Q: The target is a TfoX N-terminal domain-containing protein from Alphaproteobacteria: MAYDEEVAERMRDGLTGLPDVREVKMMGGLCFLLSGNMIGGVFNERAGRERAGVPLFMFRVGKDNVTEALAVPNVSHMINGQRRMNGFVQIAAEECPDAVLTDLLSLSVSFVGALPPKSKA

The starting binder is a nanobody, numbered sequentially along its chain: EVQLVESGGGLVQPGGSLRLSCAASGFTFGYHFMSWVRQAPGKGLEWVATINPFGNSTYYVDSVKGRFTISRDNAKKSLYLQMNSLRAEDTAVYYCARLGSGASRRRDPNNIDHRGQGTLVTVSS

Modelled complex:
Amino acid sequence: MAYDEEVAERMRDGLTGLPDVREVKMMGGLCFLLSGNMIGGVFNERAGRERAGVPLFMFRVGKDNVTEALAVPNVSHMINGQRRMNGFVQIAAEECPDAVLTDLLSLSVSFVGALPPKSKA
Amino acid sequence: EVQLVESGGGLVQPGGSLRLSCAASGFTFGYHFMSWVRQAPGKGLEWVATINPFGNSTYYVDSVKGRFTISRDNAKKSLYLQMNSLRAEDTAVYYCARLGSGASRRRDPNNIDHRGQGTLVTVSS
């Protein structure tokens, strides 16, 4: 199992009503895209890690929002394989109340949604 | 093009109420934090209230808590400010503002990437 379906439903519910959201399986989990740009996703913590198998939320909040996101209890930098993913944070789903989920989604949606859609800056 | 058009300002006595509206167009309204900011005569911009993209988290400057309510209707692409128990110090031009990405989502008037022309609120005896 690449990700927990009940946790995926929580993120899907948090994005209800938002236009142009698409789901794609990648990175060993389920990713959510906004107009083709990743905003976040769900996956299970990798084998060999302290909390292996624990369902996680991830969020692309952008570099300028990382400090604010990290101030939320239990939020940490996302590490994917060999690298820290700049502008990404993660939190265990069991430590993420719905109010926190909504706050983190708001950061990622506002970051990605404010970018020109794959156009020149 | 991004447009924000405020309405609902006017003259009101202390203790009265007004409801401001802002019609948004030219962008995907539901993606953005939105704010009301105000400028009193001879003063700089003051942040008043912010609402998240989903409409379920709201933030207020201390001086308006309990009196003002920010809300939005994403289907109508509209932002609102209900102002109750108005005081003389609330006199200002009120602006609907779209916040940029990458900075504070709530309290920084310098994080505005677009604002309207404003609507004047005058609270006078």
């Amino acid at each position: 199992m690449a990700y927990d379906e009940e946790v995926a439903e929580r993120m899907r519910d948090g994005l209800t009503g938002l236009p142009d959201v698409r789901e794609v399986k990648m990175m060993g989990g389920l990713c959510f895209l906004l107009s083709g740009n990743m905003i976040g996703g769900v996956f299970n913590e990798r084998a060999g890690r302290e909390r292996a198998g624990v369902p996680l939320f991830m969020f692309r909040v952008g570099k300028d929002n990382v400090t604010e996101a990290l101030a939320v209890p239990n939020v940490s930098h996302m590490i994917n394989g060999q690298r820290r993913m700049n502008g990404f944070v993660q939190i265990a789903a069991e430590e993420c109340p719905d109010a926190v989920l909504t706050d983190l989604l708001s950061l990622s949606v506002s970051f990605v949604g404010a970018l020109p859609p794959k156009s020149k800056a | 093009e991004v447009q924000l058009v405020e309405s609902g300002g006017g003259l009101v006595q202390p203790g009265g109420s007004l409801r401001l509206s802002c019609a948004a167009s030219g962008f995907t309204f539901g993606y953005h934090f939105m704010s009301w900011v105000r400028q009193a005569p001879g003063k700089g911009l003051e942040w008043v209230a912010t609402i998240n993209p989903f409409g379920n988290s709201t933030y207020y400057v201390d001086s308006v808590k309990g009196r003002f309510t920010i809300s939005r209707d994403n289907a109508k692409k509209s932002l609102y400010l209900q102002m109750n128990s108005l005081r003389a110090e609330d006199t200002a031009v009120y602006y609907c503002a779209r916040l940029g990405s990458g900075a504070s989502r709530r309290r920084d008037p310098n994080n505005i990437d677009h604002r309207g022309q404003g609507t004047l609120v005058t609270v006078s005896s």

A: All structures and binding outcomes here are computational predictions, and none comes from an assay.

Q: Does T to L at binder position 28, in CDR1, improve complementarity with the target?

A: No, predicted binding worsens, so the starting design remains the reference. Threonine grazes target P19, whereas leucine finds no lasting contact. Binder Y31 also loses its packing and hydrogen bond with P19, which may explain the cost.

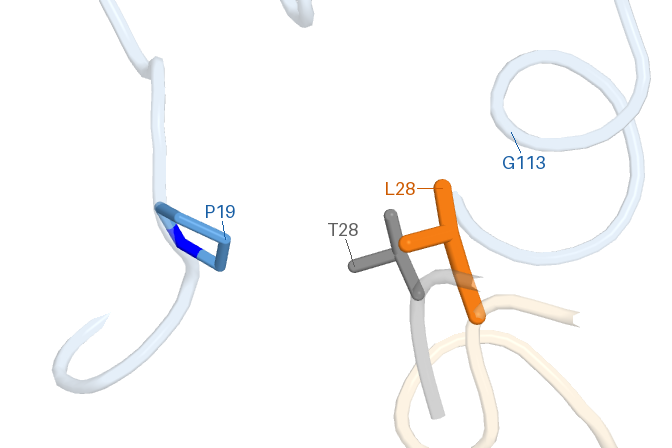
T to L at position 28, with the old side chain gray, the new one orange, and target P19 and G113 blue. Here and below, any dashes link polar atoms that lie close in one sampled model; the text follows the consensus of the predictions, so the two can differ.

Q: How do S to D at position 101 and A to L at position 103 rate as modifications to CDR3?

A: Neutral, most likely, and the reference stays. Position 101 shifts its packing from target F111 to A114, and leucine loses alanine's faint contact with target N65 and E68. The salt bridge from binder R106 to target E68 also goes, without a net predicted penalty.

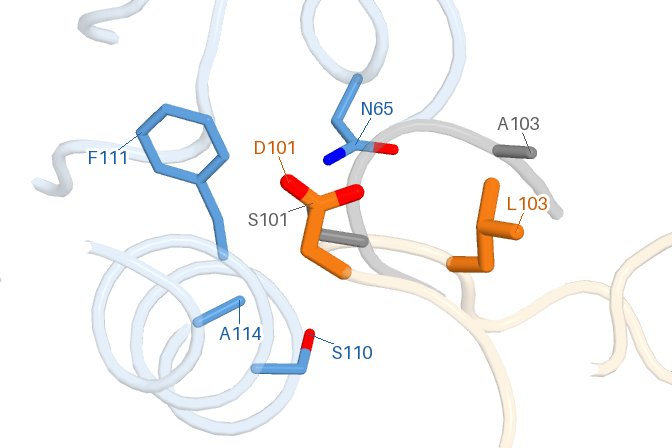
S to D at position 101 and A to L at position 103, with target N65, S110, F111 and A114.

Q: Is F to I at position 54, in CDR2, expected to increase affinity?

A: No; a large decrease is expected, and the mutant is dropped. Phenylalanine lies against target L15, L105 and S106, while isoleucine meets G14 and L18 instead. The smaller, branched side chain probably fills this largely hydrophobic patch less well.

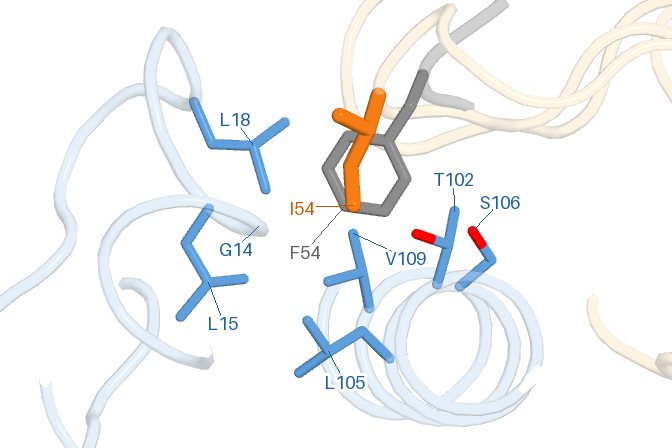
F to I at position 54, with target G14, L15, L18, L105 and S106.

Q: If P to V at position 53 goes into CDR2, is the complex more or less stable?

A: More stable, by prediction, and this mutant becomes the reference. Proline rests only on target S106. Valine also reaches V109 and S110 and makes a backbone hydrogen bond to S106, plausibly through the amide hydrogen that proline lacks. Binder N52 switches its hydrogen bond from target S106 to D103.

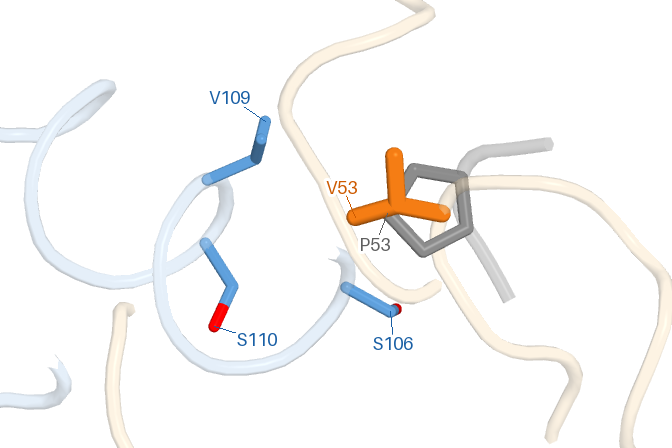
P to V at position 53, with target S106, V109 and S110.

Q: Does S to T at position 101 improve the fit?

A: No, predicted binding is essentially unchanged, so serine stays. In this reference it only brushes target N65, S110, F111 and A114, and threonine brushes just A114. Little seems to depend on these contacts.

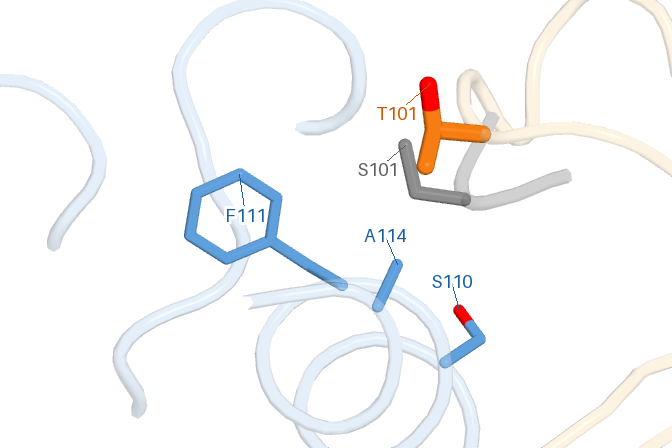
S to T at position 101, with target S110, F111 and A114.

Q: How does R to G at position 107, in CDR3, rate?

A: Beneficial, most likely, making this the new reference. Neither residue holds a contact with the target, but binder S104 gains hydrogen bonds to target N65 and E68, and binder R105 forms a salt bridge with target D64. Glycine's flexibility may let the loop settle against this polar patch.

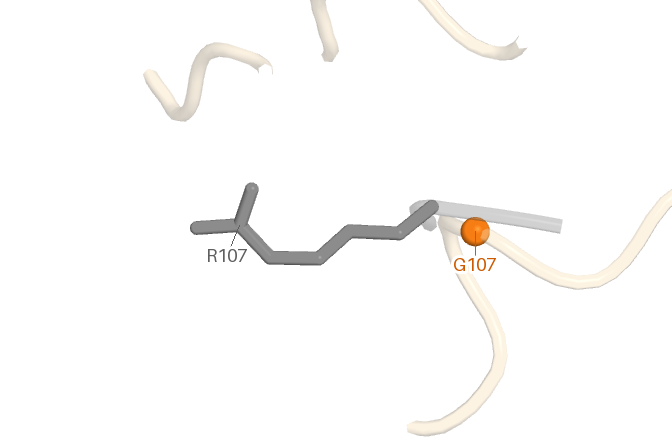
R to G at position 107, with no target residue close enough to draw.

Q: Are G to A at position 30 and G to P at position 102 expected to raise affinity?

A: Yes, an increase is expected, and both join the reference. In CDR1, alanine adds a light touch on target P19. In CDR3, proline packs against target D64, where glycine only skims N65, though binder S101 and A103 lose backbone hydrogen bonds to N65. Replacing glycines may steady the loops, but neither mutation can be credited alone.

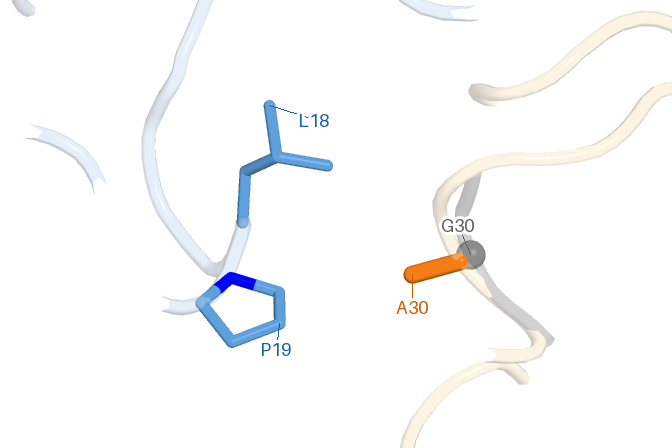
G to A at position 30, with target L18 and P19.

Q: With A to G at position 103 and R to Y at position 106, is the complex more or less stable?

A: Less stable in the prediction, so neither is kept. Glycine gains a backbone hydrogen bond to target N65, but uncharged tyrosine cannot keep arginine's salt bridge to target E68. Binder S104 also loses hydrogen bonds to target D64 and N65. Either mutation could be responsible.

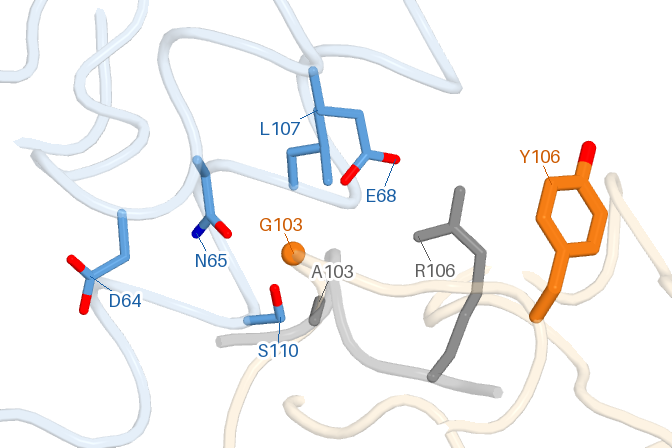
A to G at position 103 and R to Y at position 106, with target D64, N65 and E68.

Q: Do V to P at position 53 and S to R at position 104 improve complementarity?

A: No, predicted binding worsens sharply, and the reference holds. Proline gives up valine's hydrogen bond to target S106 and its packing against V109 and S110. Arginine keeps none of serine's contacts with target D64, N65 and E68. Both losses probably contribute.

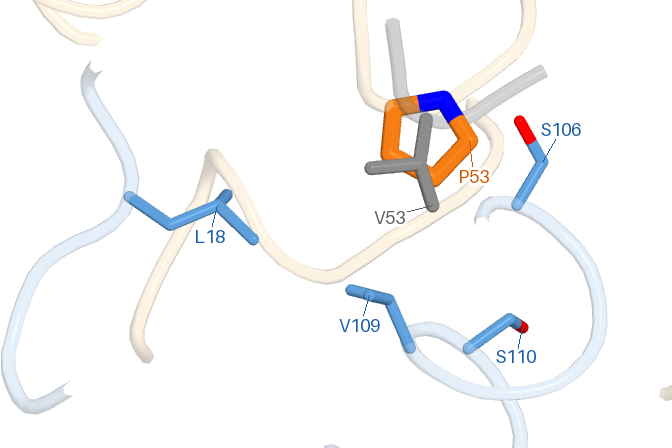
V to P at position 53, with target L18, S106, V109 and S110.

Q: How does N to H at position 52, in CDR2, rate?

A: Very harmful, most likely, so asparagine stays. Histidine hydrogen-bonds to target S106 in place of D103, while binder Y31 slips off target V109 and binder F33 off target S106. The bulkier ring may unsettle its neighbors along this helix.

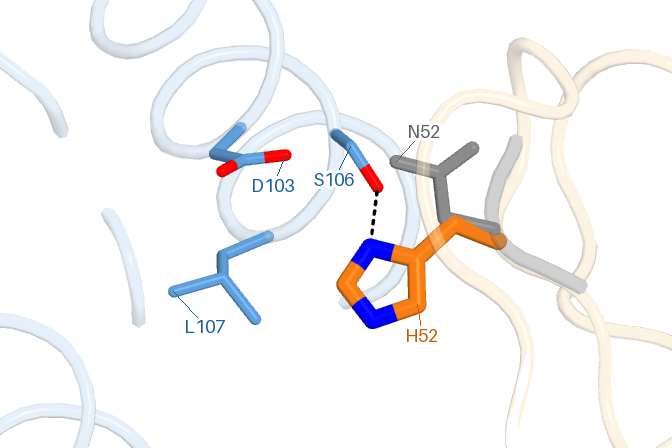
N to H at position 52, with target D103, S106 and L107.

Q: Is S to H at position 104 expected to increase affinity?

A: No; a large decrease is expected, and serine is retained. Histidine loses serine's hydrogen bonds to target D64 and N65, and binder R106 loses its salt bridge to target E68. As arginine also fails to engage here, the site seems to suit a small polar side chain.

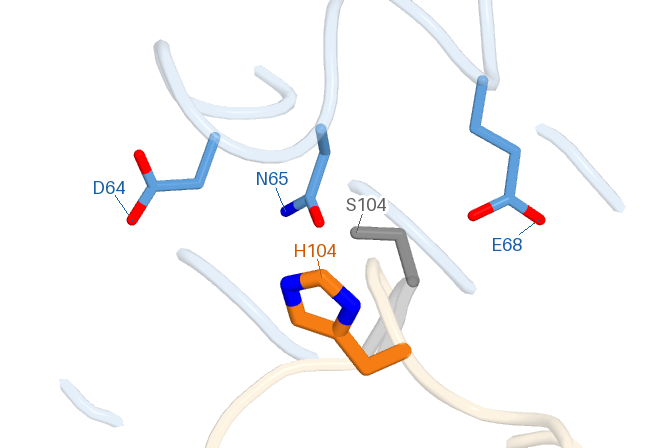
S to H at position 104, with target D64, N65 and E68.

Q: If H to S at position 32 goes into CDR1, is the complex more or less stable?

A: Less stable, as modelled, so the reference stands. Neither residue engages the target consistently, but binder Y31 loses a hydrogen bond to target S35. Histidine may help position that neighboring tyrosine.

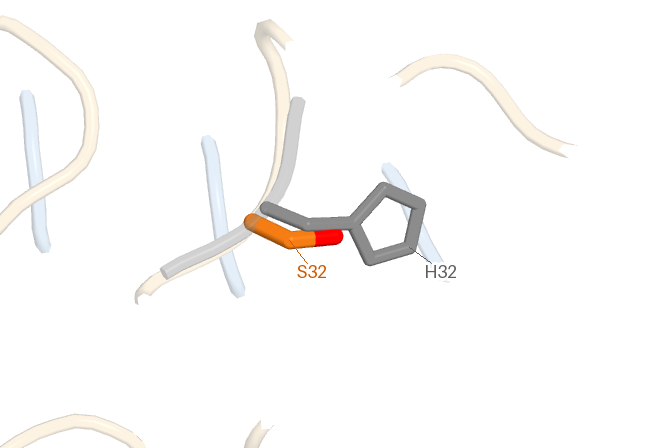
H to S at position 32, with no target residue close enough to draw.

Q: Do F to T at position 33 and R to K at position 106 improve the interface?

A: No, computed binding is far worse, and both are discarded. In CDR1, phenylalanine covers target S106 and S110, whereas threonine scarcely reaches S110. Lysine keeps the positive charge but not the salt bridge to target E68. Binder N52, V53 and S104 lose hydrogen bonds too, and the blame cannot be divided.

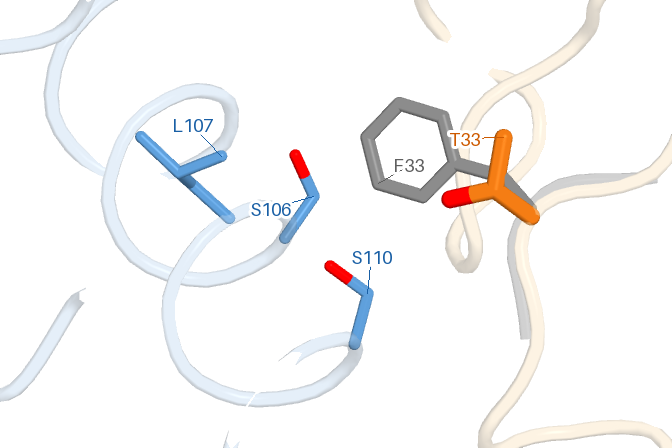
F to T at position 33, with target S106, L107 and S110.

Q: How does F to H at position 33 rate?

A: Very harmful, most likely, so phenylalanine remains. Histidine still lies against target S106 and S110, yet the hydrogen bonds from binder N52 to target D103 and from binder V53 to target S106 disappear. The larger, nonpolar ring may help seat CDR2.

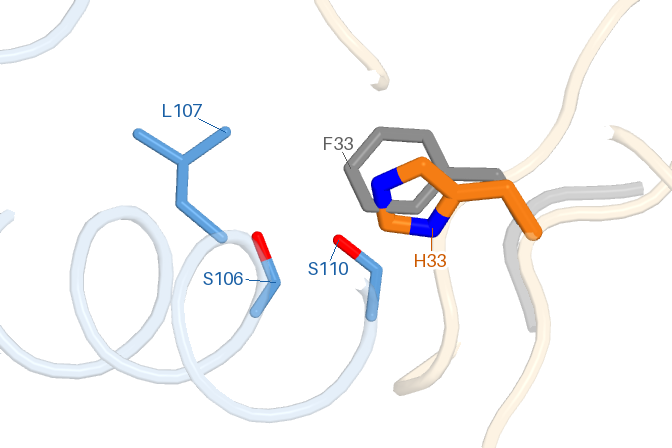
F to H at position 33, with target S106, L107 and S110.

Q: Is A to G at position 103, by itself, expected to increase affinity?

A: No; a steep decrease is expected, and alanine stays. Both residues touch the target only lightly, but binder S104 again loses hydrogen bonds to target D64 and N65. Extra flexibility here may disturb that serine's placement.

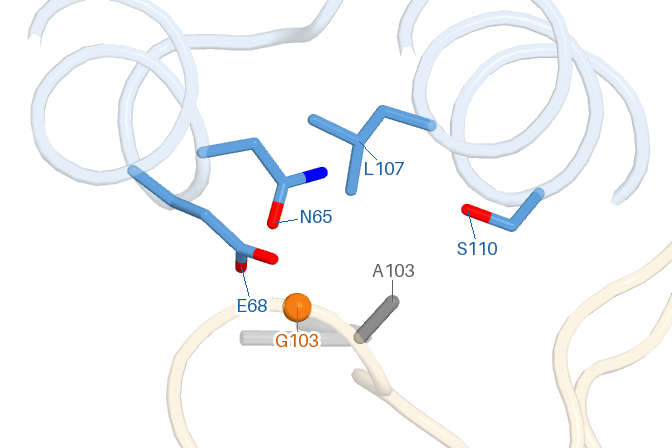
A to G at position 103, with target N65, E68, L107 and S110.

Q: With F to L at position 54, is the complex more or less stable?

A: Much less stable, by prediction, leaving the reference unchanged. Leucine still meets target L18 and T102 but no longer packs against L105 and S106. It gains a backbone hydrogen bond to S106 while binder V53 loses its own. As with isoleucine, hydrophobicity alone apparently cannot replace the ring.

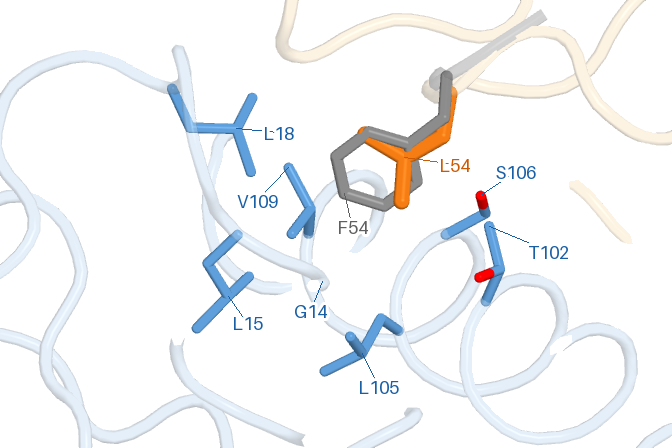
F to L at position 54, with target L18, T102, L105 and S106.

Q: Which design is best overall?

A: The current reference, whose predicted binding is far better than the starting design's and whose interface is confidently modelled. It carries G to A at position 30, P to V at position 53, G to P at position 102 and R to G at position 107.

Its sequence is: EVQLVESGGGLVQPGGSLRLSCAASGFTFAYHFMSWVRQAPGKGLEWVATINVFGNSTYYVDSVKGRFTISRDNAKKSLYLQMNSLRAEDTAVYYCARLGSPASRRGDPNNIDHRGQGTLVTVSS

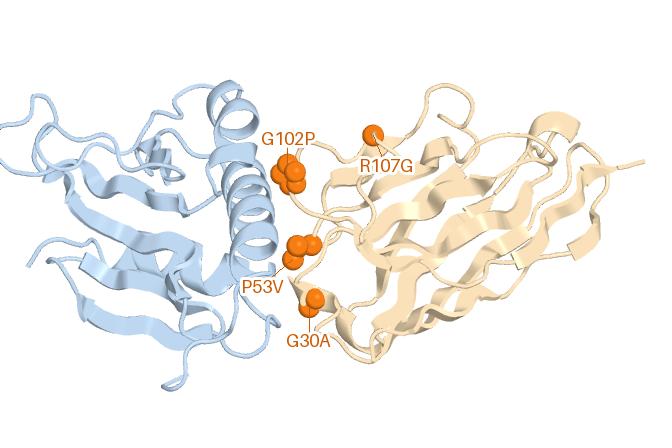
The whole final complex, with the target pale blue, the binder pale orange, and side chains that differ from the start as orange spheres.

Q: What does this target want from a binder?

A: The predictions favor aromatic and nonpolar packing along the target helix from T102 to G113 and around nearby L18. Binder Y31, F33, V53 and F54 supply it, with phenylalanine preferred at 33 and 54 and valine over proline at 53. Small polar residues at binder N52, N56 and S57 add hydrogen bonds to target D103.

At target D64, N65 and E68, the predictions favor a small hydrogen-bonding side chain, binder S104, in a loop with glycine at 107 but not at 103. Binder P102 and R106 also touch this patch, though their separate worth is untested. They disfavor bulkier residues at binder positions 52 and 104, smaller substitutes for the two phenylalanines, and leucine at 28 or serine at 32, which appear to cost Y31 some of its contacts.